# Design review: a minibinder for SRP19

The surface covered by this binder joined an arginine- and lysine-rich stretch of loop and helix to a second segment, mostly helical, with a few nonpolar side chains between them. It belonged to the signal recognition particle 19 kDa protein (SRP19) of Candidatus Verstraetearchaeota. The 67-residue binder approached it with helices 2 and 3.

Target sequence: MSRDRNYLVVWPAYFDSQRTRLEGRKVPKALSVEAPSVELIYEVCKELGLAPILELDKRLPRSHWEKSGRVLIKKVKKKTDLLMEIGKALHDKSLALKLKPGSKSK

Starting binder: SEKELVERLYDEMMRIIKELAAQGDEEVARQLYEDMEEEYKAGDADEFIEYYEMFMLFVEMYEAAKQ

Folding the sequences together gives this model.
């Protein structure tokens, strides 16, 4: 079986505005959201056409990061470009949800 | 040298951060500055260069979105 190992692992921590960079954030806070779910990241990646794979049960048995799940995407361009695209889309989607009448604002 | 490169990139980012603050984008400038300082103090040149790439992509996008 020849499976290409050219995937990028994407963790929710990458885009979490509540984290410092040492705690795992990879994009600027202005492109971050508060505690993004792995499902939201999956949806964003799907909308961007990145053919994401959702892995809810992935984590080490004992870890200093919590069991957050992760998303795998094909690394079709540089890591920084992909993370920027995901962060922008995630941030825009989160903003749109906050502007909807009747959505929770806290 | 790697140290010279890091210093040059730091200076470039500081200029951009100051320009953002001067044009009224003080909160974004502060957030970018704090992240730059965190990476600089960590002392990992490869991580600093990676942050620089993300920083430049973000600024380009941020300025374009304001128009």
């Amino acid at each position: 079986m020849s499976r290409d190992r050219n995937y990028l692992v994407v963790w929710p921590a990458y885009f979490d505005s509540q984290r410092t960079r040492l705690e795992g954030r990879k994009v600027p806070k202005a492109l971050s959201v508060e505690a993004p779910s792995v499902e939201l990241i999956y949806e964003v990646c799907k909308e961007l056409g990145l053919a994401p794979i959702l892995e809810l049960d992935k984590r080490l048995p004992r870890s200093h990061w919590e069991k957050s799940g992760r998303v795998l995407i094909k690394k079709v361009k540089k890591k920084t470009d992909l993370l920027m695209e995901i962060g922008k889309a995630l941030h825009d989607k989160s903003l749109a949800l906050k502007l909807k009448p009747g959505s929770k604002s806290k | 040298s790697e140290k010279e490169l890091v210093e040059r990139l730091y200076d470039e980012m500081m200029r951009i951060i100051k320009e953002l603050a001067a044009q009224g984008d003080e909160e974004v400038a502060r957030q970018l500055y704090e992240d730059m300082e965190e990476e600089y103090k960590a002392g990992d040149a490869d991580e600093f260069i990676e942050y620089y790439e993300m920083f430049m992509l973000f600024v380009e996008m941020y300025e374009a979105a304001k128009q």

All structures and binding changes here came from a computer model's assessment of predicted interfaces, not from measurement. Each mutant was compared with the baseline, the best design up to that point. Substitutions always refer to the binder.

## The basic residues and the nonpolar patch

D35Q/E50Y was predicted to impair binding severely. Binder Asp35 on helix 2 had formed a salt bridge with target Arg25, and Glu50 on helix 3 another with target Lys79. Both replacements were neutral, which probably cost the binder its attraction to these basic residues. The mutant could not be placed reliably on the target.

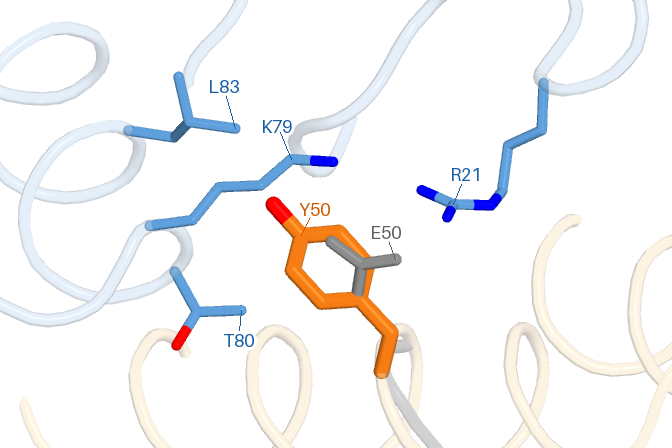
E50Y laid onto the baseline pose near target Arg21, Lys79, Thr80 and Leu83, with the old side chain gray, the new one orange and target residues blue. Here and below, any dashes link polar atoms that lie close in one sampled model; the discussion ignores those that don't recur across predictions.

F58M/M61S underperformed by a wide margin in silico. On binder helix 3, Phe58 had rested against target Pro28, Ala30 and Leu31, while Met61 touched target Leu31 and Lys88. Giving up a flat ring and shrinking its neighbor may have left this patch poorly covered, though the binding mode was too uncertain to tell.

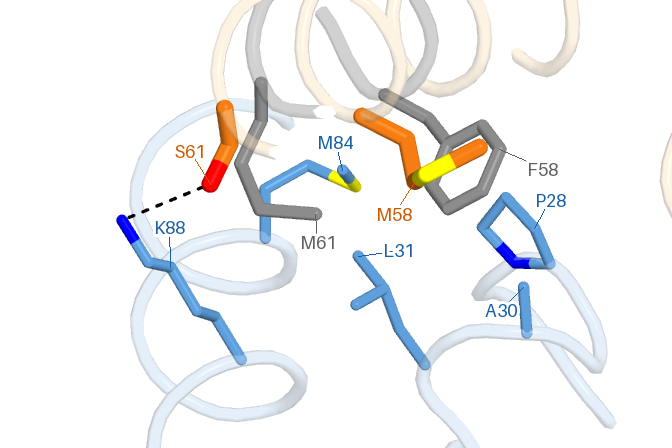
F58M/M61S beside target Pro28, Ala30, Leu31, Met84 and Lys88.

For D35E/E47H, the predicted effect was strongly negative. Binder position 35 kept its charge but grew longer, and Glu47 on helix 3, which had only grazed target Lys26, lost its charge. Either altered reach or weaker attraction could have been responsible, and no dependable pose emerged to distinguish them.

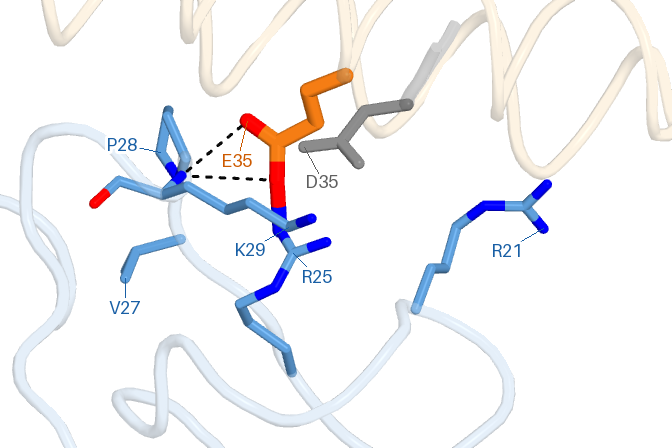
D35E among target Arg21, Arg25, Val27, Pro28 and Lys29.

F58Y/M61Q was predicted to impair binding. Binder Tyr58 retained the phenylalanine's contacts and added target Met84. Gln61 also reached Met84 and hydrogen-bonded to target Lys88, but left Leu31. The added contacts apparently did not pay for bringing polar groups onto a nonpolar surface.

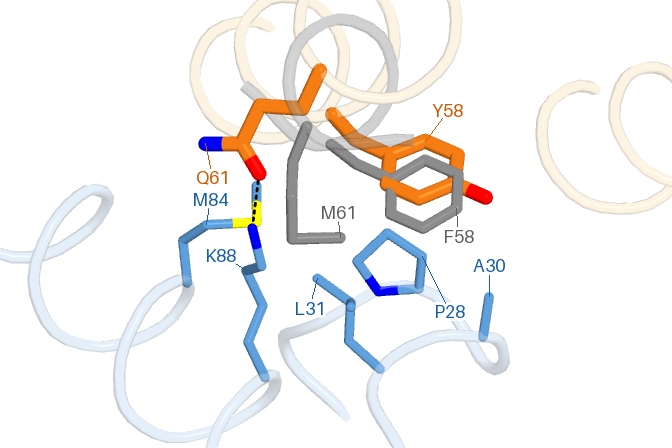
F58Y/M61Q with target Pro28, Ala30, Leu31, Met84 and Lys88.

## The Arg21 region and the helix 3 face

E38N/L57K underperformed the baseline in silico. Binder Glu38 on helix 2 had hydrogen-bonded to target Thr20 and the backbone of Arg21 and Leu22, whereas the shorter, neutral asparagine made no lasting contact. On helix 3, Lys57 gained a salt bridge to target Asp81 and still touched Met84, but lost the leucine's contact with Thr80. The lost hydrogen bonds plausibly outweighed the new ion pair.

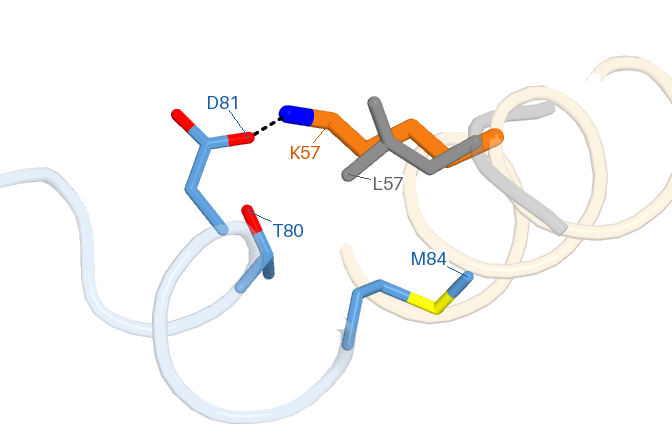
L57K next to target Thr80, Asp81 and Met84.

E53W/F58M had a large negative predicted effect. Tryptophan could not reproduce the salt bridge from binder Glu53, on helix 3, to target Lys78, and the ring facing target Pro28 was again removed. With no credible complex, the two losses could not be separated.

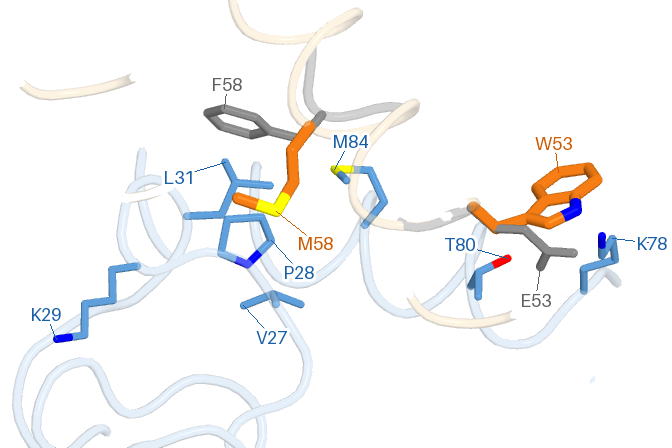
E53W/F58M laid onto the baseline pose near target Pro28, Leu31, Lys78 and Thr80.

E38F/E39R was predicted to impair binding greatly. Phenylalanine had no way to accept the hydrogen bonds of binder Glu38. The adjacent Glu39 had paired with target Arg21, so arginine there probably turned attraction into repulsion. The model found no convincing placement.

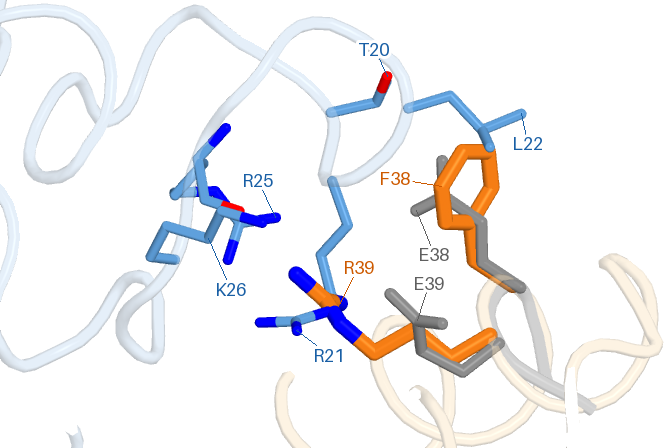
E38F/E39R laid onto the baseline pose near target Thr20, Arg21 and Leu22.

E38D/F58Y fell far short of the baseline in silico. Binder Tyr58 again kept the ring's contacts and added target Met84. Asp38 preserved the negative charge yet no longer engaged the target, suggesting that glutamate's extra methylene was needed to reach the backbone of target Arg21 and Leu22.

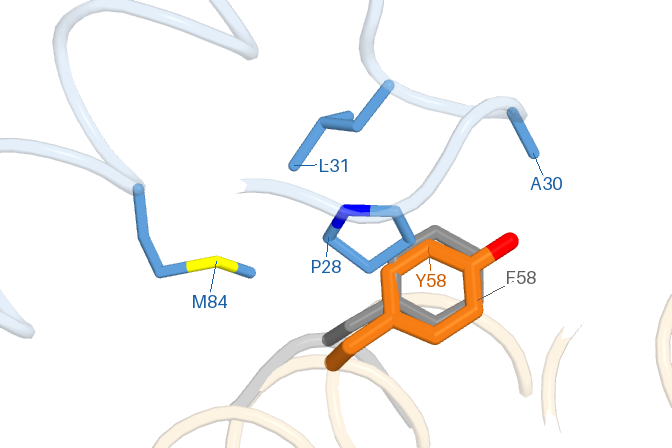
F58Y against target Pro28, Ala30, Leu31 and Met84.

E39D/Y51F was predicted to improve binding and became the baseline. Binder Asp39 kept the salt bridge to target Arg21. On helix 3, Phe51 lay against Arg21 as the tyrosine had, and also touched target Pro28. Elsewhere, binder Asp35 gained a hydrogen bond to the target's Lys29 backbone and Met54 met target Lys26, while Leu32 left target Pro28 and Met61 left target Leu31. A shorter acid and a ring without its hydroxyl may have allowed closer seating, but neither was tested alone.

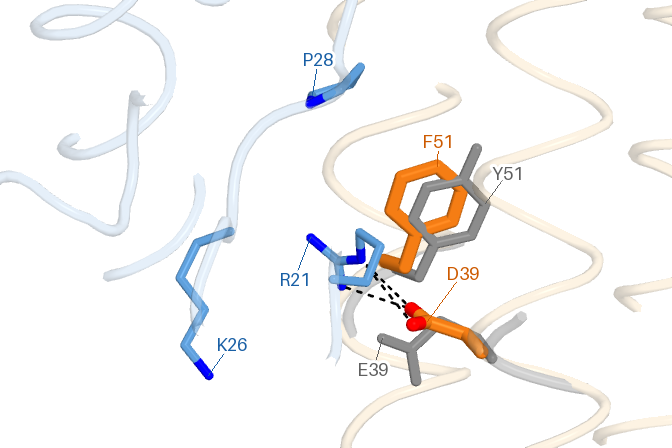
E39D/Y51F around target Arg21, Lys26 and Pro28.

## Around target Arg25

The predicted effect of D35E/E38S was strongly negative. Binder Glu35 preserved the bonds to target Arg25 and the Lys29 backbone, although it no longer lay against Arg21. Ser38 made no steady contact, and binder Met54 slipped off target Lys26. Losing the Glu38 hydrogen bonds seemed the likelier cause.

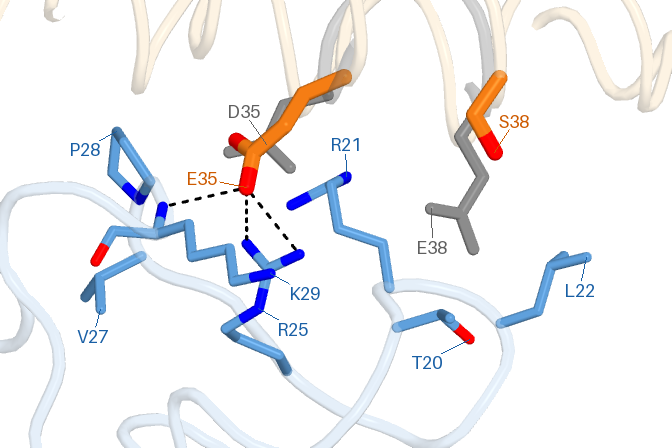
D35E/E38S with target Thr20, Arg21, Leu22, Arg25 and Lys29.

D35V/E38Y underperformed badly in silico. Valine could offer target Arg25 neither a charge nor a hydrogen bond, and a bulky tyrosine was presumably a poor substitute for the carboxylate beside the target's Arg21 backbone. The resulting pose was unreliable.

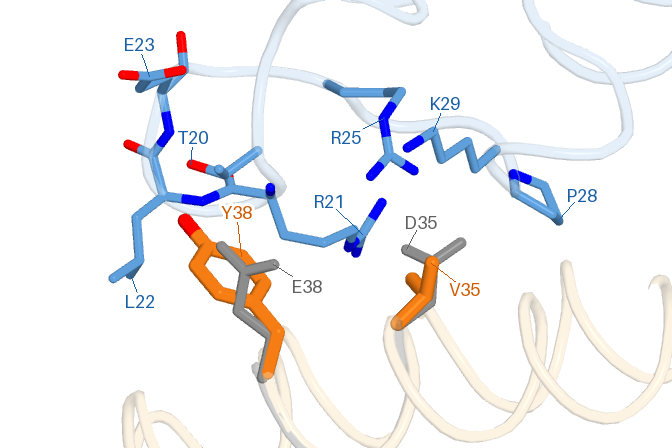
D35V/E38Y laid onto the baseline pose near target Thr20, Arg21, Leu22 and Arg25.

D35N/F51I was predicted to impair binding sharply. Asparagine kept the size of binder Asp35 but not the charge that paired with target Arg25. Branched isoleucine replaced the flat ring that had touched target Arg21 and Pro28. Either loss might explain why the model could not settle on a complex.

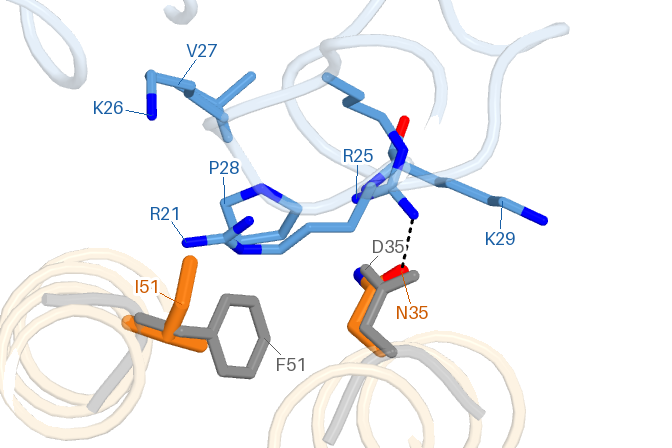
D35N/F51I near target Arg21, Arg25, Pro28 and Lys29.

## Target Lys78 through Met84

Q31R/E50V produced a large negative predicted effect. Binder Gln31 on helix 2 had only brushed target Lys29 and Ala30, and arginine brought positive charge to an already basic area. Valine removed the acid paired with target Lys79. Both changes probably worsened the charge match, and no trustworthy pose was obtained.

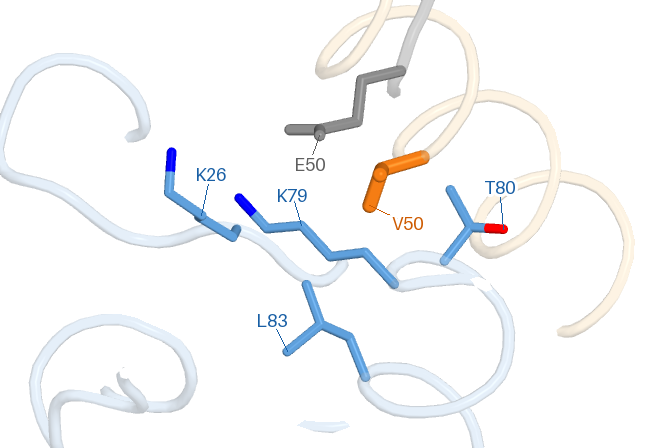
E50V beside target Lys26, Lys79, Thr80 and Leu83.

E50L/E53K underperformed heavily in silico. The salt bridges to target Lys79 and Lys78 both vanished, as did a hydrogen bond that binder Glu53 made to target Thr80 in this baseline. Leu50 merely skimmed Thr80, and Lys53 held no contact. Binder Phe51 and Met54 also lost target Pro28 and Lys26, respectively, which a new hydrogen bond from binder Gln31 to the target's Ala30 backbone apparently could not offset.

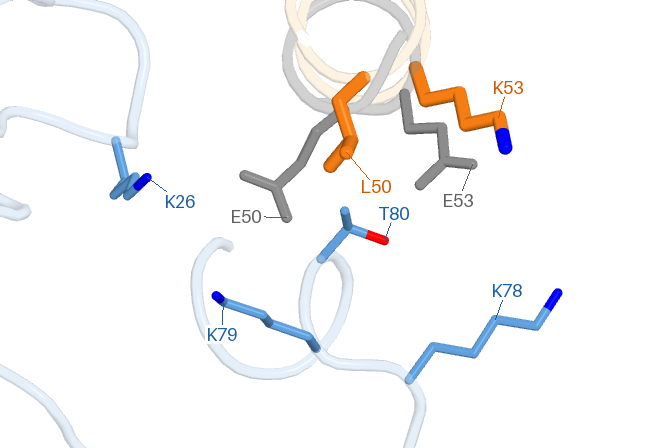
E50L/E53K facing target Lys26, Lys78, Lys79 and Thr80.

E50A/E53K was also predicted to impair binding severely. Neither new side chain engaged the target. Since small and large nonpolar residues at binder position 50 fared alike, the likely problem was the shared one: two acids gone and a lysine facing the target's lysines.

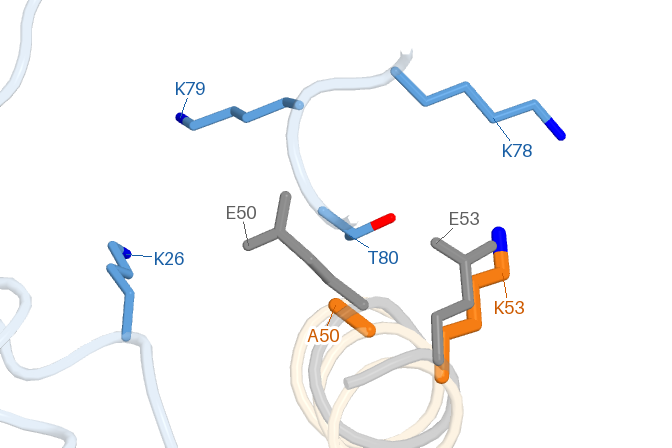
E50A/E53K opposite target Lys26, Lys78, Lys79 and Thr80.

E2R/L57M outperformed the baseline in silico and replaced it. Binder position 2, on helix 1, made no steady target contact before or after. Leu57 had by then touched only target Met84, whereas the longer, flexible methionine also reached Thr80 and Asp81. That broader packing was the more plausible source of the gain, though an indirect contribution from binder Arg2 was not excluded.

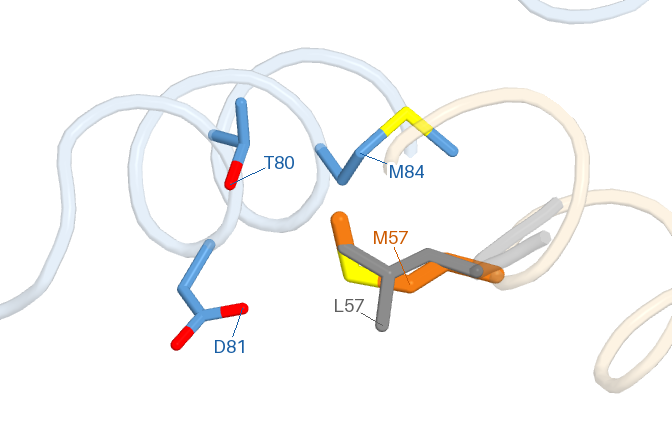
L57M against target Thr80, Asp81 and Met84.

For E38V/M54L, the predicted effect was strongly negative. Binder Val38 touched target Leu22 but made none of the glutamate's hydrogen bonds. Binder Met54 had spanned target Lys26, Thr80, Leu83 and Met84, and the shorter, branched leucine reached only Thr80 and Met84. Binder Phe58 regained contact with target Pro28, apparently too little to compensate.

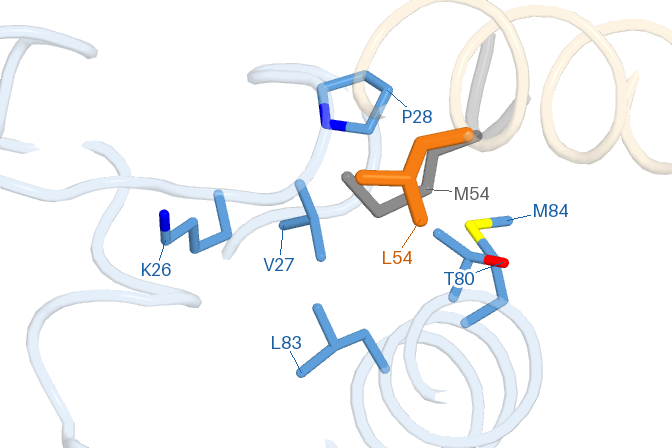
M54L among target Lys26, Val27, Pro28, Thr80, Leu83 and Met84.

## The resulting interface

The best design carried E2R/E39D/Y51F/L57M. It far outperformed the starting binder in silico, and its interface was predicted with confidence.

Final binder: SRKELVERLYDEMMRIIKELAAQGDEEVARQLYEDMEEDYKAGDADEFIEFYEMFMMFVEMYEAAKQ

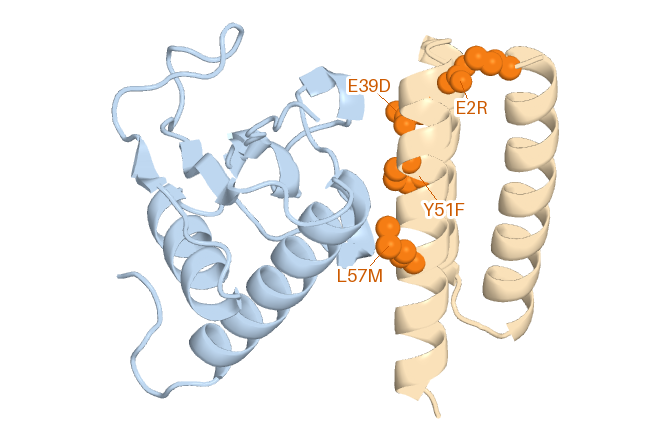
The final complex, with the target pale blue, the binder pale orange and side chains that differ from the start shown as orange spheres.

## What the target wants from a binder

The predictions favored acidic side chains surrounding a nonpolar center, although paired substitutions left each position's share uncertain. On binder helix 2, they favored aspartate at 35 for target Arg25 and the Lys29 backbone, and an acid at 39 for target Arg21, with aspartate in the best design. Position 38 called for glutamate, which had the reach to hydrogen-bond to target Thr20 and the backbone of Arg21 and Leu22. Every mutant that replaced it underperformed.

On binder helix 3, the favored residues were glutamates at 50 and 53, paired with target Lys79 and Lys78. Glu47 also bridged to target Arg21 and Lys26 in the final model. In the center, the predictions favored phenylalanine at binder position 51 against target Arg21 and Pro28, and at 58 against target Ala30 and Leu31. Methionines at binder positions 54 and 57 covered the area around target Thr80 and Met84, and another at 61 met target Leu31 and Lys88.

The changes to avoid, by these predictions, were neutralizing or reversing the interface acids, shortening binder Glu38, removing either aromatic ring, and placing polar groups against the nonpolar patch.